Nanobody design against an HPt domain-containing protein

The target is an HPt domain-containing protein from Candidatus Aminicenantes.

Target sequence: MAGKNSTPAPIDRKEALERIGGDAAFLQELLGIYDEDFHNKYDELGKAVEEKDFQVIREAGHYLKGASANLSLPALREAAWKMEQAGQNQDLKAAREALEALEREYRRLKDFLRESG

Starting nanobody, numbered sequentially rather than by an antibody scheme: EVQLVESGGGLVQAGESLRLSCAASGSLESSKIVGWYRQPPGKQREGVAAINSSGNTDYAESVKGRFAISKANAKNTVYLQMNSLRPEDTAVYYCKVITDVFSYWGQGTQVTVSS

In silico complex, binder last:
Amino acid sequence: MAGKNSTPAPIDRKEALERIGGDAAFLQELLGIYDEDFHNKYDELGKAVEEKDFQVIREAGHYLKGASANLSLPALREAAWKMEQAGQNQDLKAAREALEALEREYRRLKDFLRESG
Amino acid sequence: EVQLVESGGGLVQAGESLRLSCAASGSLESSKIVGWYRQPPGKQREGVAAINSSGNTDYAESVKGRFAISKANAKNTVYLQMNSLRPEDTAVYYCKVITDVFSYWGQGTQVTVSS
């Protein structure tokens, strides 16, 4: 089997645990709060992209960027930052690409957490 | 820089209630999470409850149905309502703002529940 290209983990778990005070079981509760934020903002972003509502794109992107940073989710933070920038620049193509990246990285996070416990 | 001040602790009998307050003196990002933690005697500090700026909450299993976290209308104060207190809830309670910069703990407030 060919060697696998390395990709960064969806969560920097060591940093996340340090940031939240070291309680691994409680980290799962905080990630549950993030799940609710992600679903709400992702749905809002989907509608905003269809409607070309760049203010909502920027604001929801900004929100997810902060929420992702709080729990040390680097790929989701980057995708959310790109969404914020797309809204700032009124760049619909960039917004669509960022929406796809958000969905992909969220799925990768969920798979990672399920596999690693 | 954000300073955190916990208050509302005390000595109560089992079955009684207490309300803890966490006041932040600085500006908070809209995406911040505020958590309550506790350290029982001789045990490690553990998470109790959390609330984000959207009002979404979650709880440690040991306190679900008894504790409620909420925010004040002023947005810079978070409460922990603790009902049906048990001796096992005896601990120093801390609040914490979870951010991408630094994690700060307050000095804590003692809650003692006598049987």

All structures and binding outcomes here are computed predictions, not measurements.

What happens when the binder takes Tyr59 to Phe in CDR2 and Asp100 to Ser in CDR3? Tyr59 grazes target Glu29, while Asp100 makes a backbone hydrogen bond to target Arg19 and rests against Ala69.

The variant comes out far behind the starting design in the prediction and has no reliable pose. Losing the aspartate may unsettle CDR3, but the paired replacements cannot be judged separately.

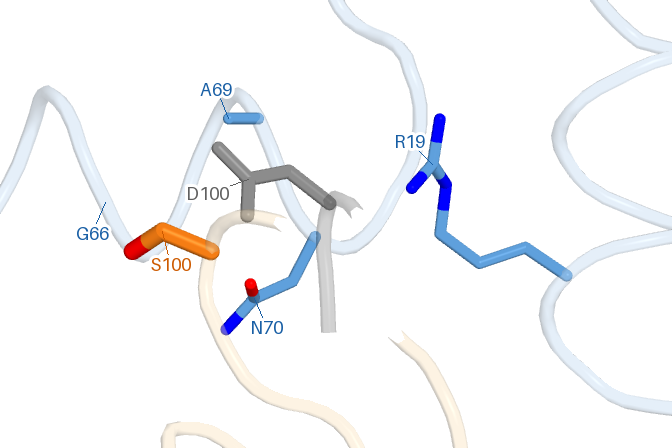
Asp100 to Ser is overlaid on the earlier pose, with the old side chain gray, the new one orange and target Arg19 and Ala69 blue. Throughout, dashed lines are the polar contacts of just the one model drawn; the discussion ignores those that don't recur across predictions.

How does Asn52 to Ser in CDR2 fare alongside Thr99 to Gly in CDR3? Asn52 lies against target Ile33 and hydrogen-bonds to Asp37, and the Thr99 backbone bonds to target Arg19.

Predicted affinity is higher, and this becomes the working design. Both bonds survive, and binder Ser54 gains one to Asp37, although binder Asp100 and Trp105 lose contacts. The smaller residues may let CDR2 settle more closely around Asp37.

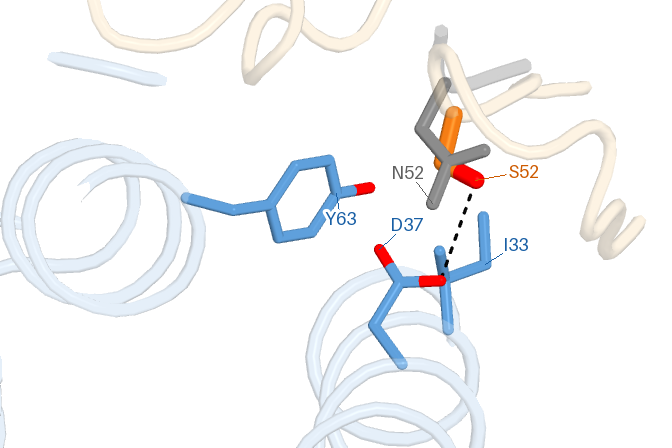
Asn52 to Ser is shown with target Ile33, Asp37 and Tyr63.

What follows from Asn56 to Val in CDR2 with Asp100 to Glu? Asn56 contacts target Glu36 and hydrogen-bonds to Asp37, whereas Asp100 now only brushes target Arg19.

The modelled interface improves, and both replacements are kept. Val56 gives up the hydrogen bond but packs against target Ile33 as well as Glu36, while Glu100 stays peripheral. Covering nonpolar Ile33 plausibly outweighs the lost bond, though this trial does not isolate valine.

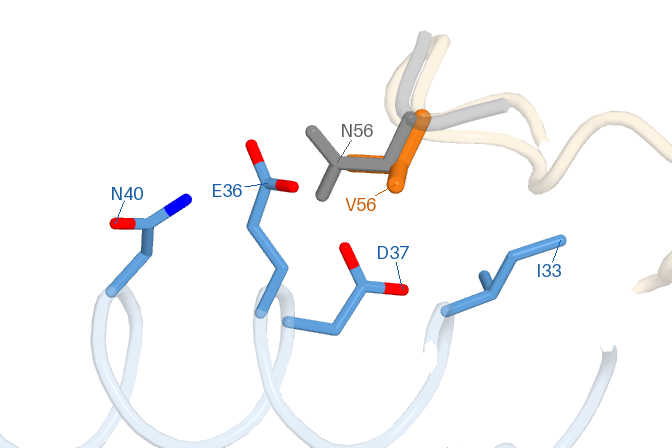
Asn56 to Val appears beside target Ile33, Glu36 and Asp37.

What is the effect of Ser52 to Gly together with Gly99 to Ala? Ser52 hydrogen-bonds to target Asp37, and Gly99 bonds through its backbone to target Arg19.

Predicted affinity is much lower than for the working design, and the binder cannot be placed with confidence. Glycine removes the hydroxyl that serves Asp37, and alanine adds a methyl where CDR3 may need room. Either could be responsible.

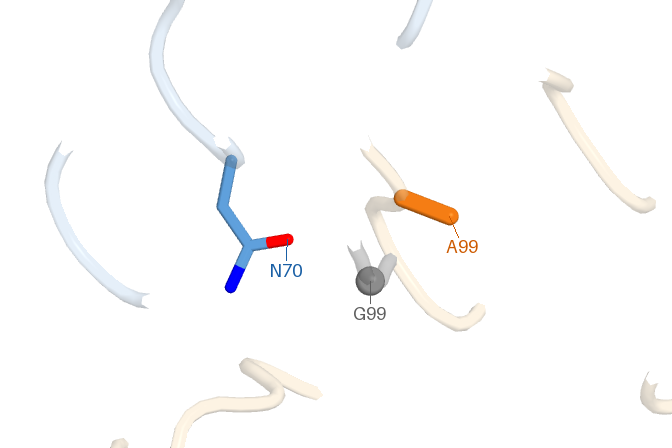
Gly99 to Ala is drawn with target Asn70.

How does the design respond to Ser54 to Tyr and Tyr59 to Val, both in CDR2? Ser54 hydrogen-bonds to target Asp37, and Tyr59 hardly reaches target Glu29.

This pair comes out behind in the prediction. Tyr54 hydrogen-bonds to target Lys41 and leans on Lys41 and Tyr63, while Val59 remains marginal. The new contacts may not repay the lost Asp37 bond, or Tyr59 may help support the nanobody's own structure.

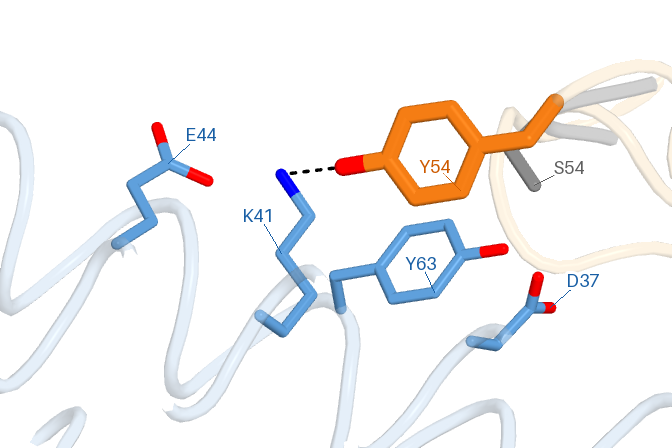
Ser54 to Tyr is shown among target Asp37, Lys41 and Tyr63.

What about Ser31 to Asn in CDR1 with Ala50 to Gly in CDR2? Ser31 sits against target Tyr63 and Gly66, with a backbone hydrogen bond to Asn70, and Ala50 touches target Phe26.

Predicted affinity is essentially unchanged, so the working design stays. Asn31 keeps the serine's contacts, while Gly50 largely lets go of Phe26. Binder Lys32 gains a bond to Asn70, and binder Ile33 meets target Leu30 and Ile33, so gains and losses may cancel.

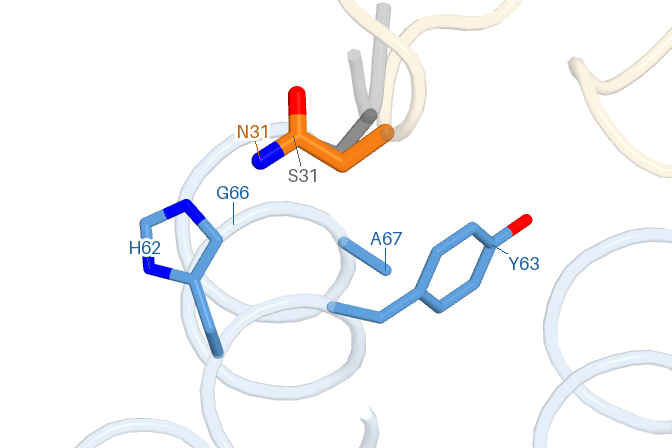
Ser31 to Asn appears with target His62, Tyr63 and Gly66.

Where do Ser53 to Phe and Val56 to Asn, both in CDR2, leave the design? Ser53 skims target Tyr63, and Val56 packs against target Ile33 and Glu36.

The modelled interface deteriorates. Phe53 rests on Tyr63 and Asn56 regains its Asp37 bond, but the packing from position 56 onto Ile33 goes, as does the bond from binder Ser54 to Asp37. This fits a preference for valine at 56, although phenylalanine may carry its own cost.

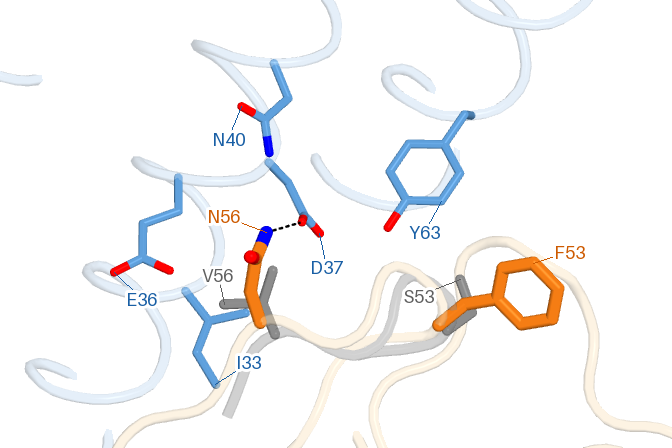
Val56 to Asn and Ser53 to Phe are drawn with target Ile33, Glu36, Asp37 and Tyr63.

What does Ser53 to Pro do on its own? The serine has only a glancing contact with target Tyr63.

Predicted affinity is lower. Pro53 packs against Tyr63, but binder Ser31 loses its contact with target Gly66. Proline restricts the backbone and may impose a loop shape that disturbs neighbouring CDR1.

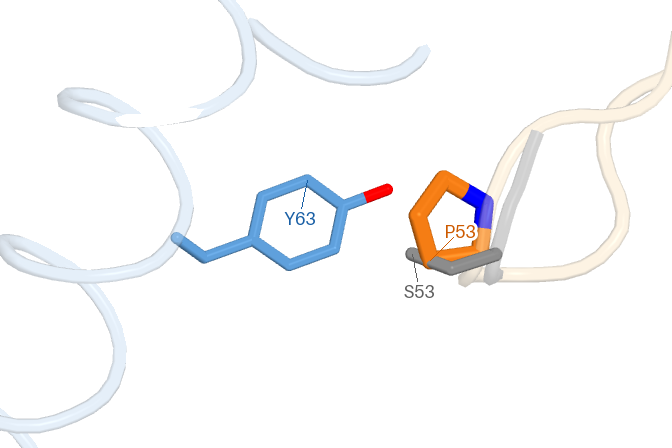
Ser53 to Pro is shown beside target Tyr63.

How do Ser52 to Ile and Glu100 to Lys compare with the working design? Ser52 hydrogen-bonds to target Asp37, and Glu100 lies at the fringe of target Arg19.

They come out far behind in the prediction, with no dependable pose. Isoleucine brings bulk and no hydroxyl to Asp37, while lysine puts a positive charge near Arg19. Both are plausible liabilities.

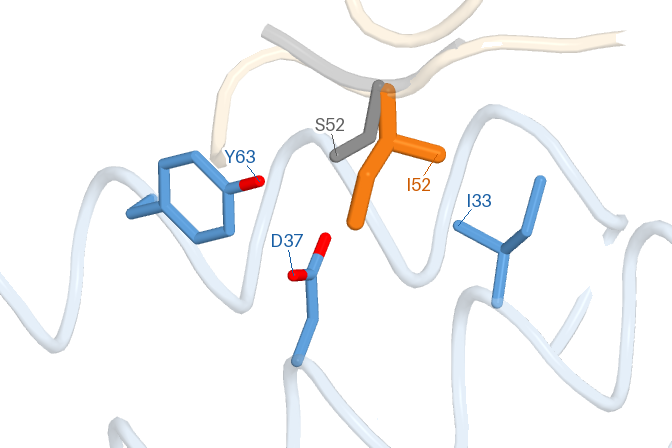
Ser52 to Ile is overlaid on the earlier pose near target Ile33, Asp37 and Tyr63.

What comes of Thr57 to Val in CDR2 plus Gly99 to Thr? Thr57 just grazes target Ile33, and Gly99 holds the backbone bond to target Arg19.

The modelled interface deteriorates sharply, leaving the binder's placement uncertain. As with alanine, a side chain at 99 may crowd the loop. However, the starting design accommodates threonine there, so any such cost likely depends on context, and Val57 may contribute.

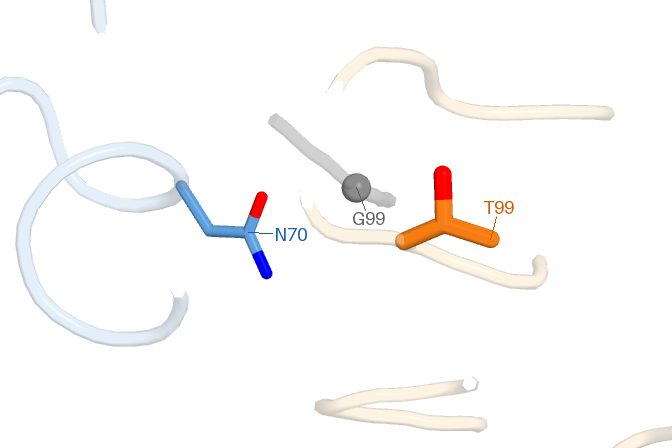
Gly99 to Thr appears with target Asn70.

What results from Ser53 to Tyr with Ser54 to Arg? Ser53 brushes target Tyr63, and Ser54 hydrogen-bonds to target Asp37.

Predicted affinity is far lower. Arg54 forms a salt bridge with Asp37, bonds to target Asn40 and packs against Asn40 and Tyr63, but sits near the target's positive Lys41. Tyr53 finds no lasting contact, and binder Ser52 loses its Asp37 bond. Repulsion and that loss may outweigh the salt bridge.

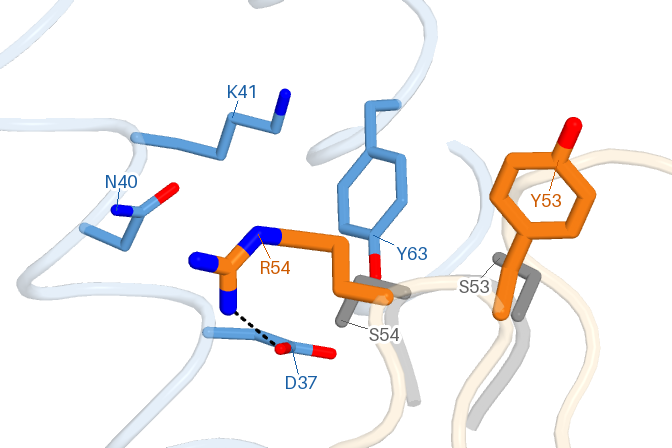
Ser54 to Arg and Ser53 to Tyr are shown with target Asp37, Asn40, Lys41 and Tyr63.

How does Ser53 to Gly fare alone? The serine still scarcely meets target Tyr63.

It comes out ahead in the prediction and joins the working design. Gly53 itself adds no contact, but binder Ser54 gains a backbone hydrogen bond to Tyr63, while framework Tyr37 loses its packing against target Ile20. Glycine's backbone freedom probably helps position its neighbour.

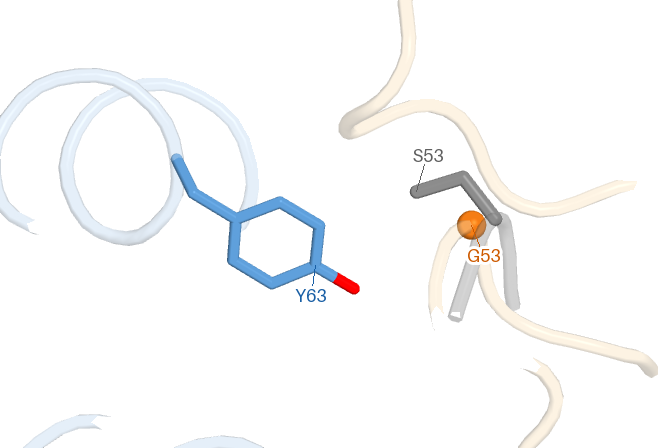
Ser53 to Gly is drawn next to target Tyr63.

What happens with Ser31 to Met and Glu100 to Val? Ser31 nestles against target Tyr63 and Gly66 and bonds through its backbone to Asn70, while Glu100 only skims target Arg19.

Predicted affinity is much lower, and no trustworthy pose emerges. Methionine may be too long for a site that accepts serine and asparagine. Losing the negative charge near Arg19 could also matter.

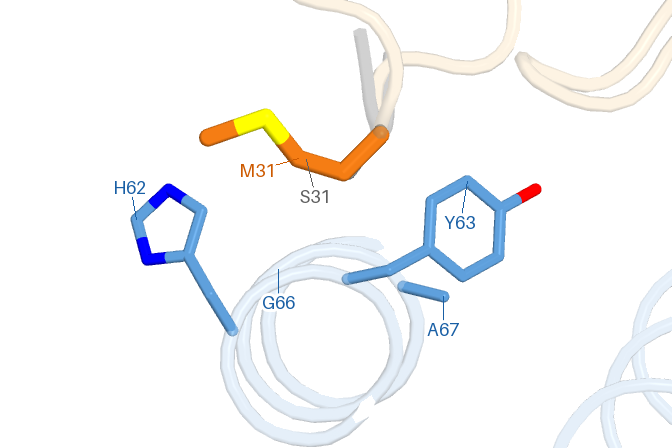
Ser31 to Met appears beside target His62, Tyr63 and Gly66.

What does the single replacement Ser54 to Leu bring? Ser54 hydrogen-bonds to target Asp37, and engages target Tyr63 through both packing and a backbone bond.

The modelled interface improves, and leucine is carried forward. Leu54 keeps the backbone bond and packs against target Asp37, Asn40, Lys41 and Tyr63. Covering the aromatic ring and the carbon portions of these polar side chains appears to be worth more than serine's bond to Asp37.

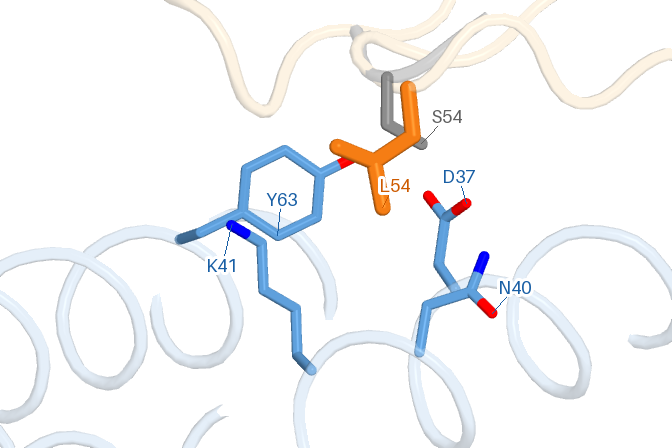
Ser54 to Leu is shown among target Asp37, Asn40, Lys41 and Tyr63.

How does Ser30 to Ala in CDR1 combine with Ser52 to Phe? Ser30 lightly touches target Tyr63, and Ser52 hydrogen-bonds to target Asp37.

In the prediction this trial comes out far behind, without a credible pose. Phenylalanine cannot supply the hydrogen bond and may not fit. That agrees with the glycine and isoleucine trials at 52, though each includes a second replacement.

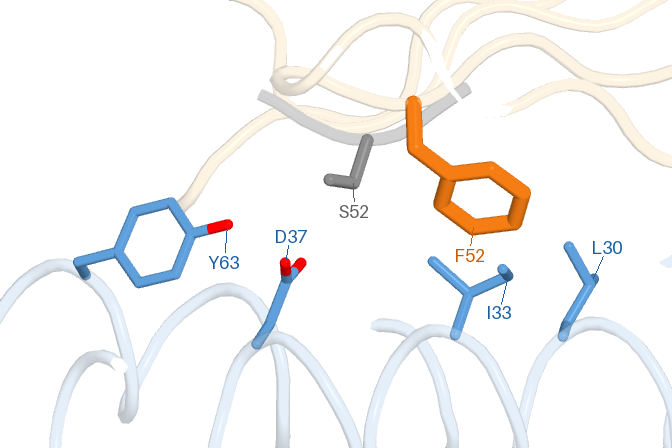
Ser52 to Phe is drawn with target Leu30, Ile33, Asp37 and Tyr63.

What is the effect of Ser30 to Glu with Asp58 to Ala in CDR2? Ser30 grazes target Tyr63, while Asp58 lies against target Ile33 and the likewise negative Glu29.

Predicted affinity is higher, and both replacements enter the working design. Glu30 packs against Tyr63, Ala58 keeps the aspartate's packing, and framework Lys64 gains a salt bridge to target Glu29, although binder Leu54 loses its backbone bond. Relief of charge repulsion is a likely reason, but Glu30 may share the credit.

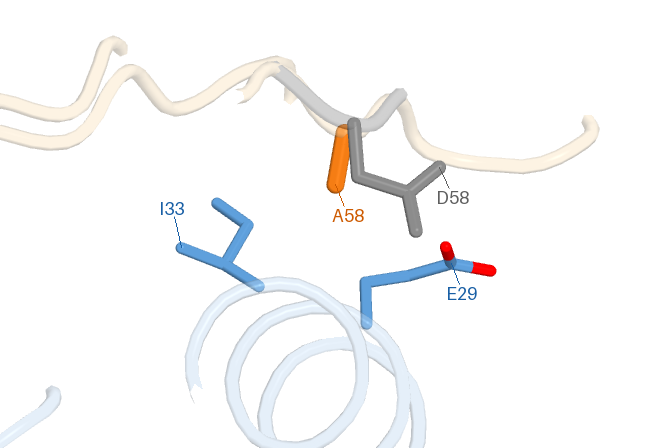
Asp58 to Ala appears with target Glu29 and Ile33.

What follows from binder Ile33 to Leu in CDR1 with Ala58 to Pro? The binder's Ile33 is in faint contact with target Leu30, Ile33 and Asn70, and Ala58 rests on target Glu29 and Ile33.

The modelled interface deteriorates severely. Leu33 packs against target Ile33 and Pro58 retains the alanine's contacts, but the salt bridge from binder Lys64 disappears. Proline may distort the strand leading to Lys64, though the contacts alone do not explain so large a drop.

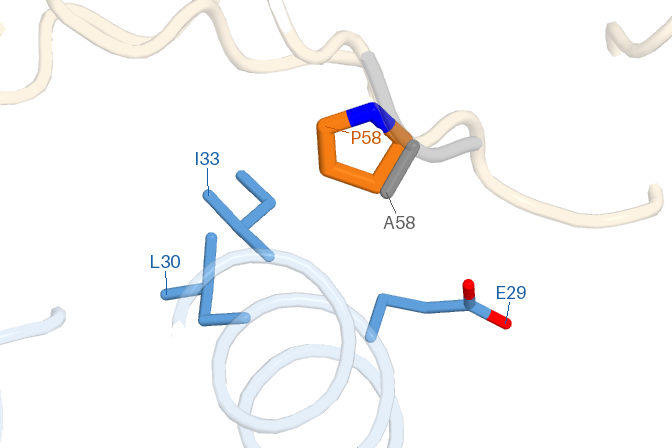
Ala58 to Pro is shown with target Glu29, Leu30 and Ile33.

The best design overall comes out far ahead of the start in the prediction and has a confidently modelled interface. It carries Ser30 to Glu, Asn52 to Ser, Ser53 to Gly, Ser54 to Leu, Asn56 to Val, Asp58 to Ala, Thr99 to Gly and Asp100 to Glu.

Final sequence: EVQLVESGGGLVQAGESLRLSCAASGSLEESKIVGWYRQPPGKQREGVAAISGLGVTAYAESVKGRFAISKANAKNTVYLQMNSLRPEDTAVYYCKVIGEVFSYWGQGTQVTVSS

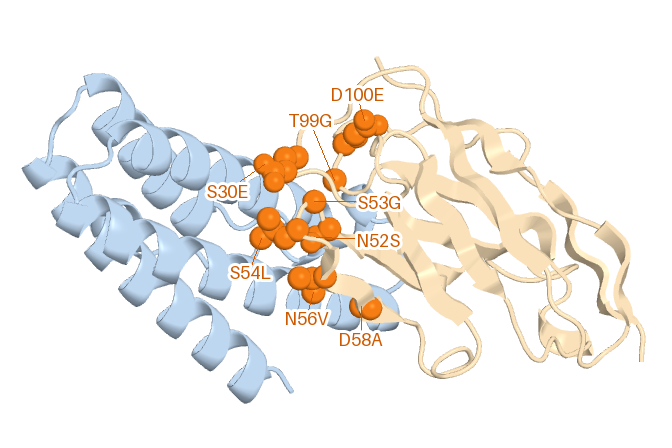
The final complex shows the target in pale blue and the binder in pale orange, with side chains that differ from the start as orange spheres.

Against this largely helical site, the predictions favor a CDR2 that pairs one small hydrogen-bond donor with nonpolar packing. Ser52 serves target Asp37, and flexible Gly53 sits beside Leu54, which covers target Asn40, Lys41 and Tyr63. Val56 and Ala58 meet target Ile33, and an uncharged residue at 58 appears to help binder Lys64 pair with target Glu29.

In CDR1, binder Glu29 bonds to target His62, Glu30 lies on target Tyr63, and a compact residue at 31 fits against target Gly66. Framework Tyr37 and Gly47, with Ala50 and Ile98, hold the target's Ile20, Asp23, Phe26 and Leu30 through nonpolar packing and backbone hydrogen bonds. Gly99 bonds to target Arg19, and every favored design keeps an acidic residue at 100.

The predictions disfavor proline at 53. On the weaker evidence of paired replacements, they also disfavor replacing Ser52 or Gly99 once installed, aromatics at 53, tyrosine or arginine at 54, methionine at 31, and aspartate or proline at 58. Close fit and compatible charges seem to matter more than simply adding contacts.